Biochemist: Which surface does this nanobody cover on its target, the Ada DNA repair metal-binding domain-containing protein from Bacteroidota? Numbering simply runs along each chain.
Target: MINHKDMGSNSEERRKVIIPLIRKGYITLAGYKKGKIYGLLTCSSGKRMEVENRVFFKNEAEATTNGYRPCGHCMKDKYEHWKREHTSKITR
Starting nanobody: QVQLVESGGGLVQAGGSLRLSCAASGSSVSDYLIGWYRQAPGKQRELVAAIFTDGETLYADSVKGRFTLSRDNAKNTVYLQMNSLKPEDTAVYYCNVFYLGDYWGQGTQVTVSS

The predicted pose of the binder on its target:
Amino acid sequence: MINHKDMGSNSEERRKVIIPLIRKGYITLAGYKKGKIYGLLTCSSGKRMEVENRVFFKNEAEATTNGYRPCGHCMKDKYEHWKREHTSKITR
Amino acid sequence: QVQLVESGGGLVQAGGSLRLSCAASGSSVSDYLIGWYRQAPGKQRELVAAIFTDGETLYADSVKGRFTLSRDNAKNTVYLQMNSLKPEDTAVYYCNVFYLGDYWGQGTQVTVSS
């Protein structure tokens, strides 16, 4: 898990680090630290997130191991599956 | 399962040089994306340099041309050679594997006097 804030002191410096990491496949997903939500790098909701709350993951396995759940907007099918698993255990 | 230990910090005059070491154990250093980070008092931690598994390197603009990252697979160690040091390079320096989350060692202090 990579913290966005640790990649540089301004957005230009952070972008210069993050773009090569994405291009080489070290980053494929973003996360919202406060909400424990992961999603696609292209998610419009993720673009409004503050730097202090943004993290990056190599893959879904890393995100789920860190306790993150899929985004209900950009990963709707995966979120609905996750929701059914967690709500069915509660209702029964 | 890689363990990393930073060393090589110290006090140095402006314009001087210092070499930091990041010694790995438990796994080969060449299997990981390894970065050097620094944190000055009252500032957020920032990436200084990174070495990819294929050996390609990445540097922050503030250190380009002055710092050189290298890997010695025989010693299982990553080195940060710091030349032309400036007072603004004063910080605690950390090495870390990018995928190990928020795990951080104690770091090594670098102090550059004018």

Structural biologist: It covers the target's N-terminal stretch and the helix after it, plus Tyr26, Lys58 and their surroundings. Greasy residues there (Ile2, Met7, Val17, Leu21) sit among charged ones (Asp6, Glu13, Lys16, Lys24). The binder's Phe98 and Leu47 meet the greasy part, Asp54 and Glu56 pair with Lys24, and Asp61 pairs with Lys16. Every structure and every effect on binding here comes from a structure prediction model's scoring of the interface; nothing was measured.

Biochemist: Take T53Y with Y99M. In the binder's CDR2, Thr53 hydrogen-bonds to the target's Tyr26 through both backbone and side chain. In CDR3, Tyr99 lies against Tyr26 and Lys58, and its side chain bonds to Tyr26's backbone. How does the pair fare?

Structural biologist: Predicted binding is weaker, so the parent sequence stays as it was. Neither new side chain gets a reliable placement. One likely factor is that methionine lacks the hydroxyl Tyr99 uses for its hydrogen bond, though the two changes can't be separated.

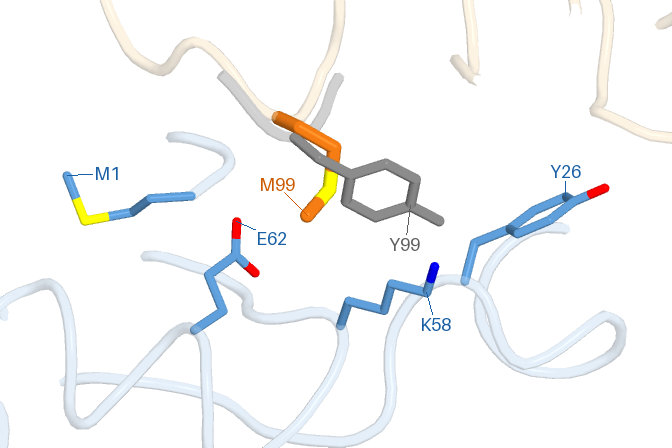
Close-up of Y99M, with the old side chain in gray, the new one in orange and target residues Met1, Tyr26, Lys58 and Glu62 in blue. Dashes in these pictures mark polar contacts in a single prediction; only those that persist from model to model count as bonds in the text.

Biochemist: Next, G101Y with D102E, both in CDR3. Gly101 only grazes the target's Met1, while Asp102 hydrogen-bonds to Asn3 and forms a salt bridge with the target's Lys33.

Structural biologist: This variant comes out behind in the prediction and is not carried forward. The model is unsure where either residue goes. Glutamate keeps the negative charge, so size is the likelier problem: both new side chains are bulkier.

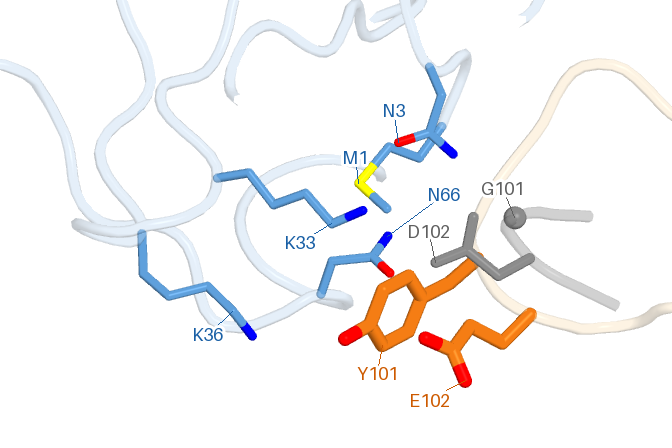
Close-up of G101Y and D102E with target residues Met1, Asn3, Lys33, Lys36 and Asn66.

Biochemist: What about F52Y with T53N in CDR2? Phe52 rests on Leu21, Lys24 and Tyr26, and Thr53 makes the Tyr26 hydrogen bonds already described.

Structural biologist: The pair is expected to hurt binding, and the parent sequence is kept. No dependable contacts are modelled for either new residue. Tyrosine may bring an unwelcome polar group to a largely greasy contact, but T53N could equally be to blame.

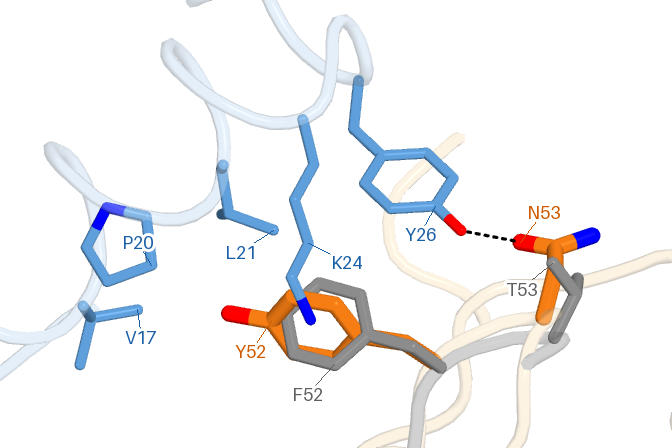
Close-up of F52Y and T53N with target residues Val17, Pro20, Leu21, Lys24 and Tyr26.

Biochemist: And Y99L with G101Y? That replaces the tyrosine on Tyr26 and Lys58, and the glycine beside Met1.

Structural biologist: Predicted binding drops, and neither change is kept. The new positions are again uncertain. Leucine can't replace the tyrosine's side-chain hydrogen bond, which may explain part of the loss.

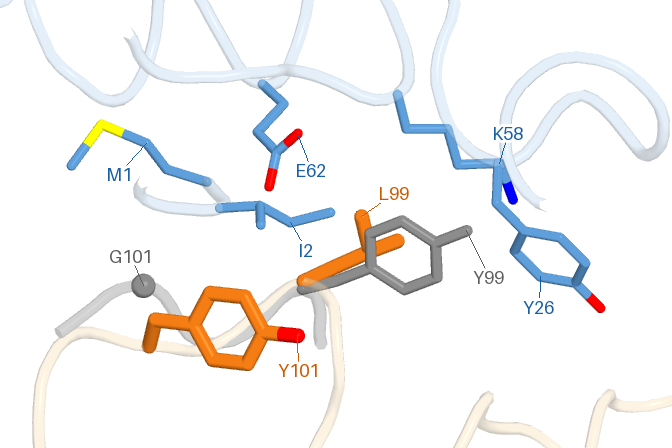
Close-up of Y99L and G101Y with target residues Met1, Ile2, Tyr26, Lys58 and Glu62.

Biochemist: Now a single change, F52L, at the CDR2 residue lying on Leu21, Lys24 and Tyr26.

Structural biologist: The prediction puts it level with the parent sequence, which therefore remains unchanged. Leu52 touches the same three residues. Thr53 gains packing on Tyr26, while Glu56 loses its packing on Lys24. Leucine is greasy too, which probably explains why so little shifts.

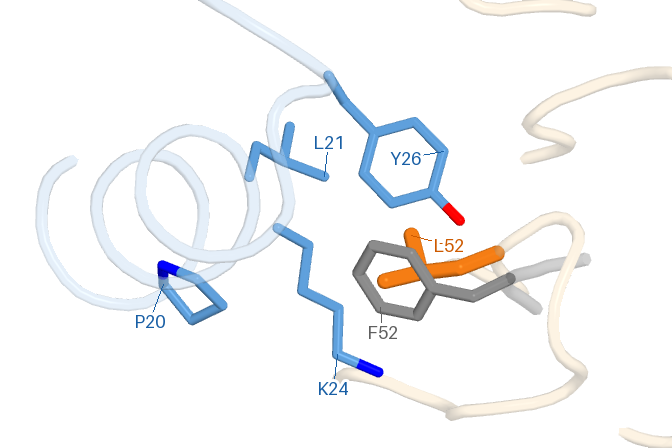
Close-up of F52L with target residues Pro20, Leu21, Lys24 and Tyr26.

Biochemist: Consider L58V with Y99M. Leu58, in CDR2, packs against Val17; Tyr99 holds Tyr26 and Lys58.

Structural biologist: It falls behind in the prediction, and the parent sequence stands. Neither replacement is placed with confidence. Valine is shorter than leucine and methionine has no hydroxyl, so either change could contribute.

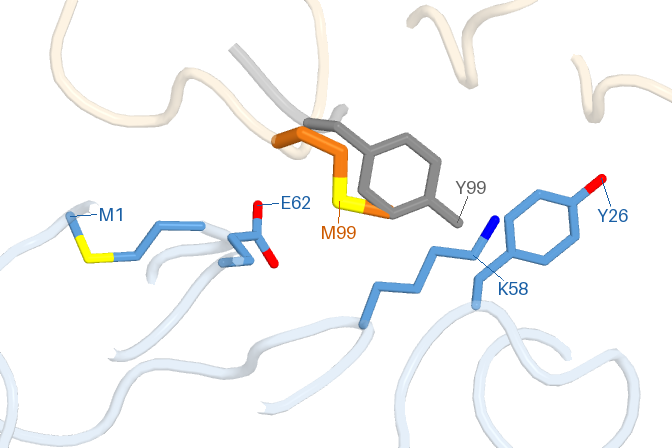
Close-up of Y99M, from the variant that also carries L58V, with target residues Met1, Tyr26, Lys58 and Glu62.

Biochemist: Then F98M with D102N, both in CDR3. Phe98 packs on Ile2, Met7 and Leu21; Asp102 bonds to Asn3 and pairs with the target's Lys33.

Structural biologist: Here predicted binding is stronger, so both changes enter the parent sequence. Met98 still packs on Ile2 and Met7 but loses Leu21. Asn102 keeps the hydrogen bond to Asn3 and, being neutral, gives up the salt bridge. The contacts alone don't explain the gain, nor which change earns it.

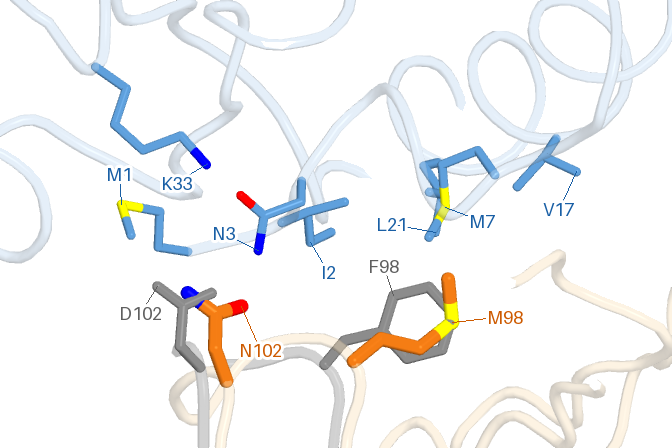
Close-up of F98M and D102N with target residues Met1, Ile2, Asn3, Met7, Val17, Leu21 and Lys33.

Biochemist: On that background, try Y99L with G101M. Tyr99 now also shares a backbone-to-backbone hydrogen bond with Met1, and Gly101 still just grazes Met1.

Structural biologist: The pair is expected to weaken binding, and it is dropped. Leu99 keeps the backbone bond and packs on Ile2 and Tyr26, but the side-chain hydrogen bond and the Lys58 contact are gone. Contacts from Tyr37 to Asp6 and Met7, and from Leu47's backbone to Asp6, disappear as well. Losing tyrosine's polar group is a plausible part of the cause.

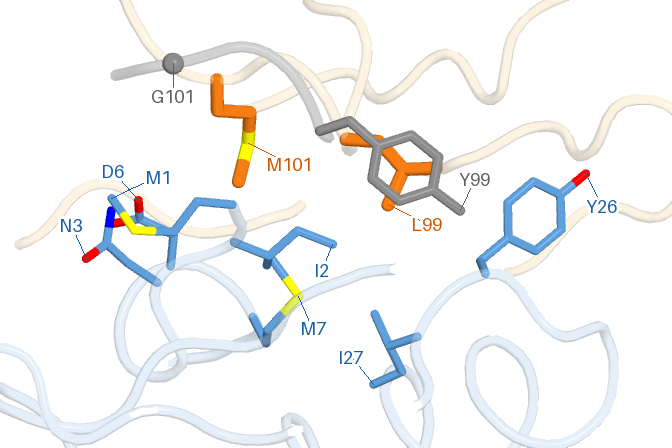
Close-up of Y99L and G101M with target residues Met1, Ile2, Asn3, Asp6, Met7, Tyr26 and Ile27.

Biochemist: Y99F alone removes only the hydroxyl from that tyrosine. What follows?

Structural biologist: It comes out behind, and Tyr99 stays. Phe99 packs on Ile2, Tyr26, Ile27 and Lys58, more neighbors than before, yet both hydrogen bonds are lost. The ring by itself is apparently not enough; the hydroxyl seems to matter.

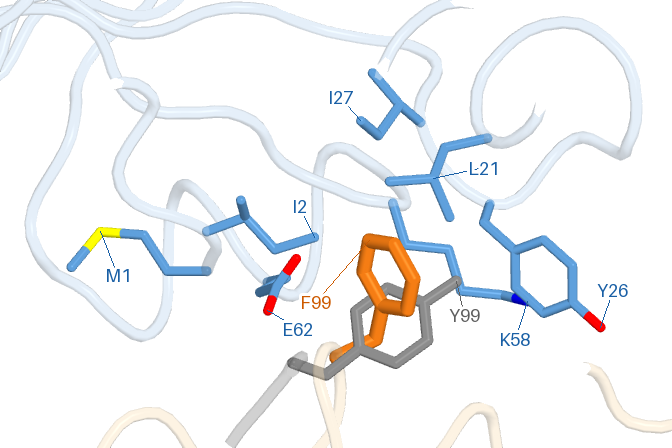
Close-up of Y99F with target residues Met1, Ile2, Leu21, Tyr26, Ile27, Lys58 and Glu62.

Biochemist: Move to CDR1, where Leu33 of the binder packs on Tyr26. What does L33K do?

Structural biologist: Predicted binding is far weaker, and the parent sequence is retained. The model finds no trustworthy position for Lys33. A charged side chain probably suits this greasy contact poorly.

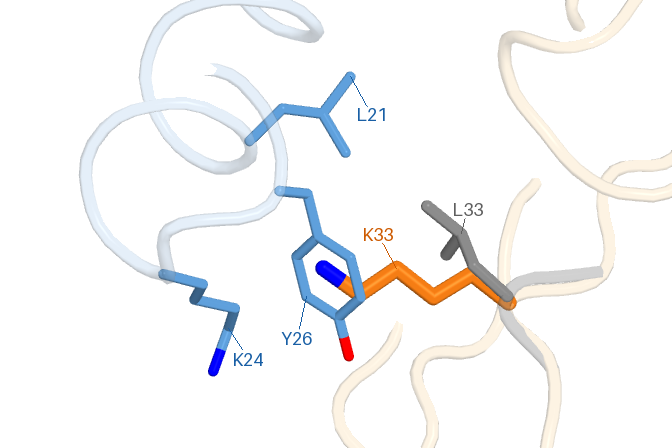
Close-up of L33K, the variant laid onto the earlier design's pose, with target residues Leu21, Lys24 and Tyr26.

Biochemist: And L33V, which stays greasy at the same spot on Tyr26?

Structural biologist: That too is expected to hurt badly, so Leu33 remains. Val33 has no reliable placement either. Valine is smaller, so the position seems to need leucine's reach as well as its greasiness.

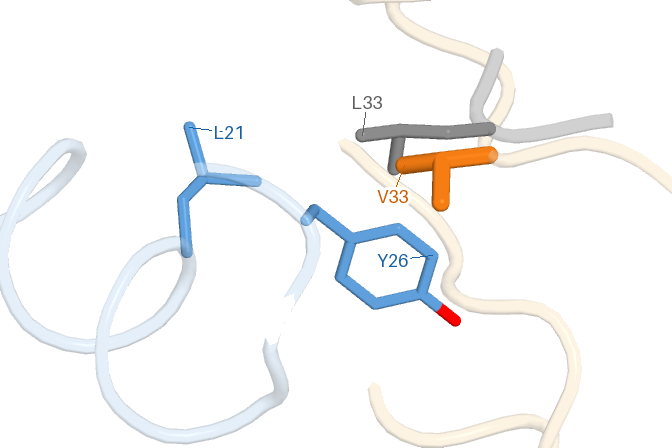
Close-up of L33V with target residues Leu21 and Tyr26.

Biochemist: How about F52W with Y99V? Phe52 now packs on Pro20 as well as Leu21, Lys24 and Tyr26, and Tyr99 keeps its bonds to Met1 and Tyr26.

Structural biologist: The prediction falls a long way, and neither change is adopted. Both new side chains are poorly defined. Tryptophan may be too large for its place, and valine lacks tyrosine's ring and hydroxyl; the variant can't apportion the damage.

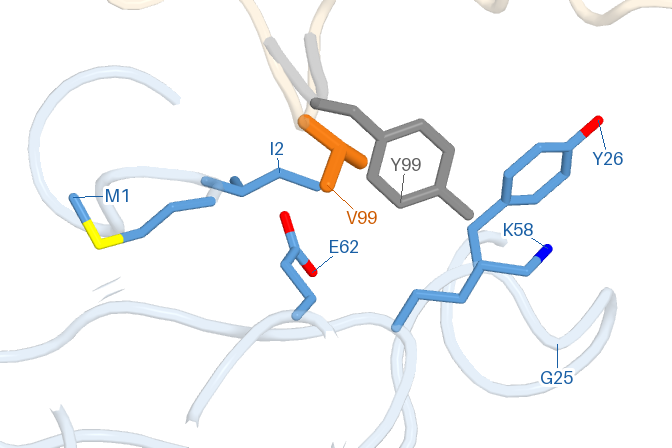
Close-up of Y99V, the variant laid onto the earlier design's pose, with target residues Met1, Ile2, Gly25, Tyr26, Lys58 and Glu62.

Biochemist: Next comes E56S with L100R. Glu56, in CDR2, forms a salt bridge with Lys24; Leu100, in CDR3, has no steady contact with the target.

Structural biologist: This one comes out ahead, and both changes join the parent sequence. Ser56 swaps the salt bridge for a hydrogen bond to Lys24, and Arg100 only brushes Met1. Asp54 still pairs with Lys24, so a second acid there may be dispensable. Which change helps is unresolved.

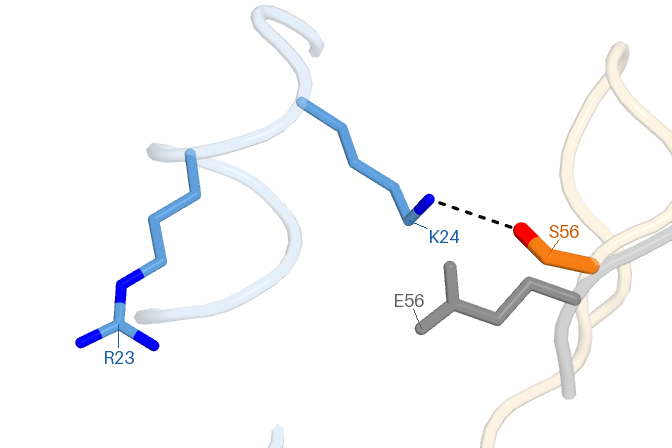
Close-up of E56S with target residues Arg23 and Lys24.

Biochemist: Y99D, on its own, puts an acid where Tyr99 touches Ile2, Tyr26 and Lys58.

Structural biologist: Predicted binding is weaker, so the tyrosine is kept. Asp99 retains the backbone bond to Met1 but loses the packing and the bond to Tyr26. It also sits near Glu62, and two negative charges would be expected to repel.

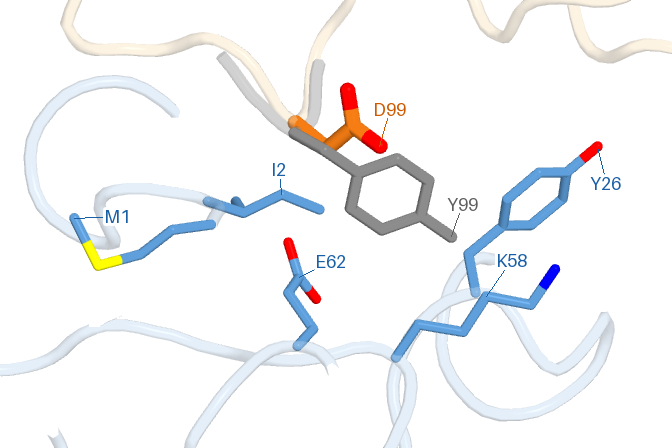
Close-up of Y99D with target residues Met1, Ile2, Tyr26, Lys58 and Glu62.

Biochemist: F52L again, now in the updated parent sequence, where Phe52 packs on Leu21, Lys24 and Tyr26?

Structural biologist: This time it is expected to help, and Leu52 is carried forward. It touches the same three residues, while Thr53's backbone bond to Tyr26 is lost. The contacts don't show why the change gains here after making no difference earlier; the altered surroundings may matter.

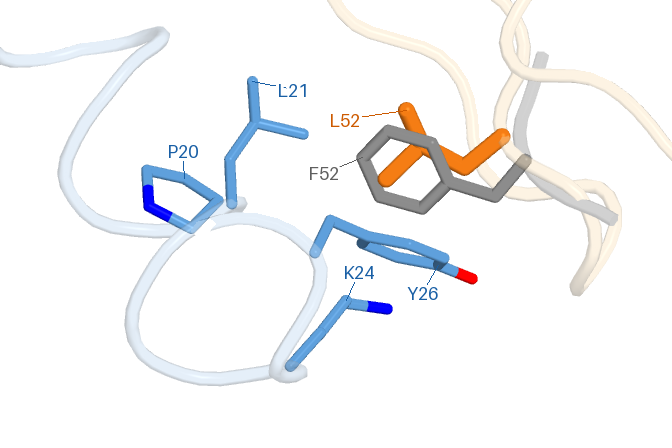
Close-up of F52L in the updated parent sequence with target residues Pro20, Leu21, Lys24 and Tyr26.

Biochemist: Now G101P with N102S. Gly101's backbone bonds to Met1 and Asn3, and Asn102 lightly touches Met1, Asn3 and Asn66.

Structural biologist: Predicted binding is much weaker, and the parent sequence is unchanged. Pro101 packs on Met1 but loses both backbone bonds, and Ser102 has no steady contact. Ser56 also lets go of Lys24, despite new packing by Thr53 on Tyr26 and Asp61 on Lys16. Proline's stiff backbone is a likely culprit, though N102S came with it.

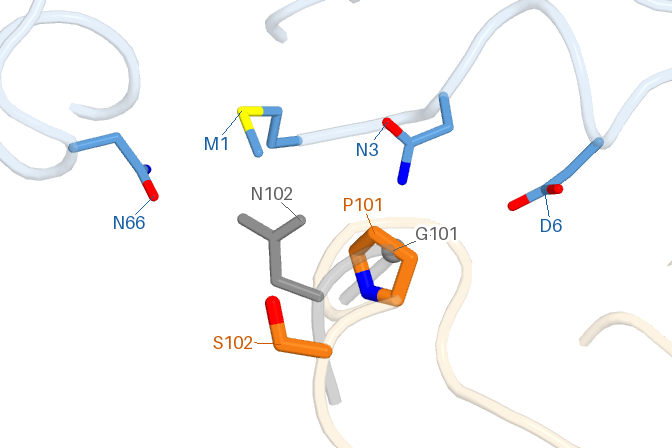
Close-up of G101P and N102S with target residues Met1, Asn3, Asp6 and Asn66.

Biochemist: What of M98I with Y99S? Met98 packs on Ile2 and Met7; Tyr99 packs on Ile2 and Lys58 and bonds to Met1 and Tyr26.

Structural biologist: It trails in the prediction, and both original residues stay. Ile98 keeps its two contacts. Ser99 keeps the backbone bond to Met1 and packs on it, but loses the other Tyr99 contacts, and Ser56 loses Lys24. Serine is probably too small to do tyrosine's job.

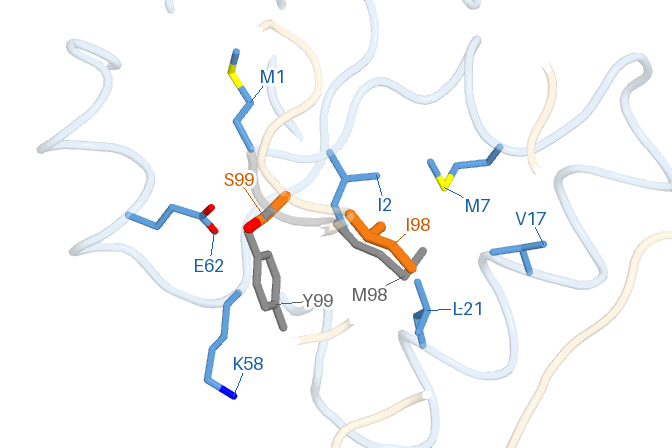
Close-up of Y99S and M98I with target residues Met1, Ile2, Met7, Val17, Leu21, Lys58 and Glu62.

Biochemist: And D54Q with Y99L? Asp54 holds Lys24 by a salt bridge, and Tyr99 makes the contacts just listed.

Structural biologist: The pair is expected to hurt severely, and it is rejected. Neither side chain is confidently placed. Glutamine is neutral and can't form a salt bridge with Lys24, which may add to the loss of tyrosine.

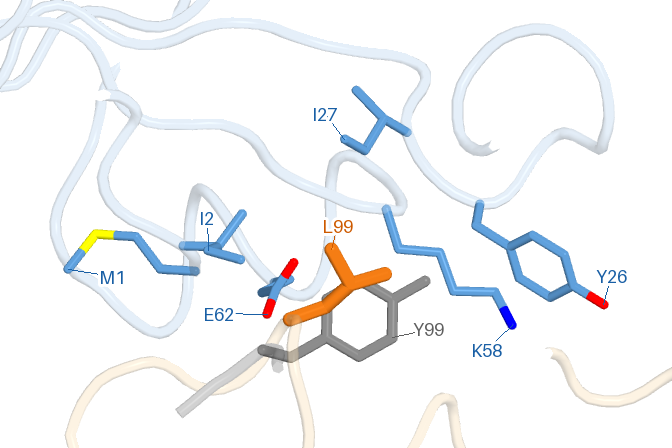
Close-up of Y99L, from the variant that also carries D54Q, with target residues Met1, Ile2, Tyr26, Ile27, Lys58 and Glu62.

Biochemist: Where does that leave the best design?

Structural biologist: It is the parent sequence carrying F52L, E56S, F98M, L100R and D102N, with predicted binding far stronger than at the start.
Final nanobody: QVQLVESGGGLVQAGGSLRLSCAASGSSVSDYLIGWYRQAPGKQRELVAAILTDGSTLYADSVKGRFTLSRDNAKNTVYLQMNSLKPEDTAVYYCNVMYRGNYWGQGTQVTVSS

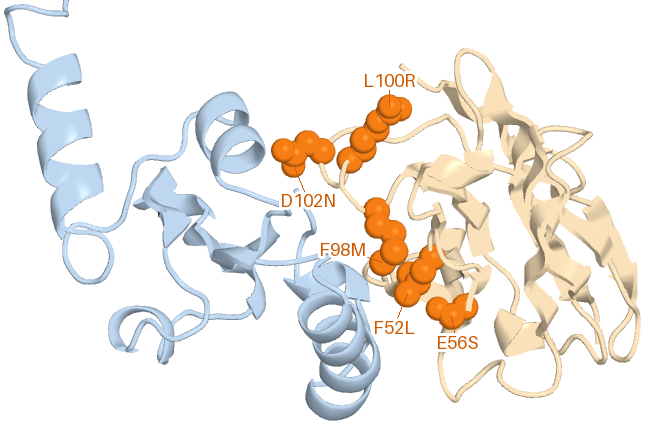
The whole final complex, with the target in pale blue, the binder in pale orange and the side chains that differ from the start as orange spheres.

Biochemist: So what does this target want from a binder?

Structural biologist: The predictions favor a leucine at 33 against Tyr26; lysine and valine each fail there alone. They favor tyrosine at 99, which combines packing, a side-chain bond to Tyr26 and a backbone bond to Met1. Phenylalanine and aspartate each lose on their own, and every other replacement tried there loses in company. At 52, a medium-sized greasy side chain suits Leu21, Lys24 and Tyr26, with leucine's benefit depending on the background.

Other lessons are less certain because changes came in pairs. Keep glycine at 101, where the backbone meets Met1 and Asn3; keep Asp54 for Lys24 and Thr53 for Tyr26. Methionine at 98, serine at 56 and asparagine at 102 all belong to favored pairs. Leu47 and Arg45, never varied, also contact the target, with Arg45 pairing with Asp6 in the final model. Avoid an acid near Glu62, a charge against Tyr26 at position 33, and bulk or proline at 101. Whether the design truly binds remains unknown.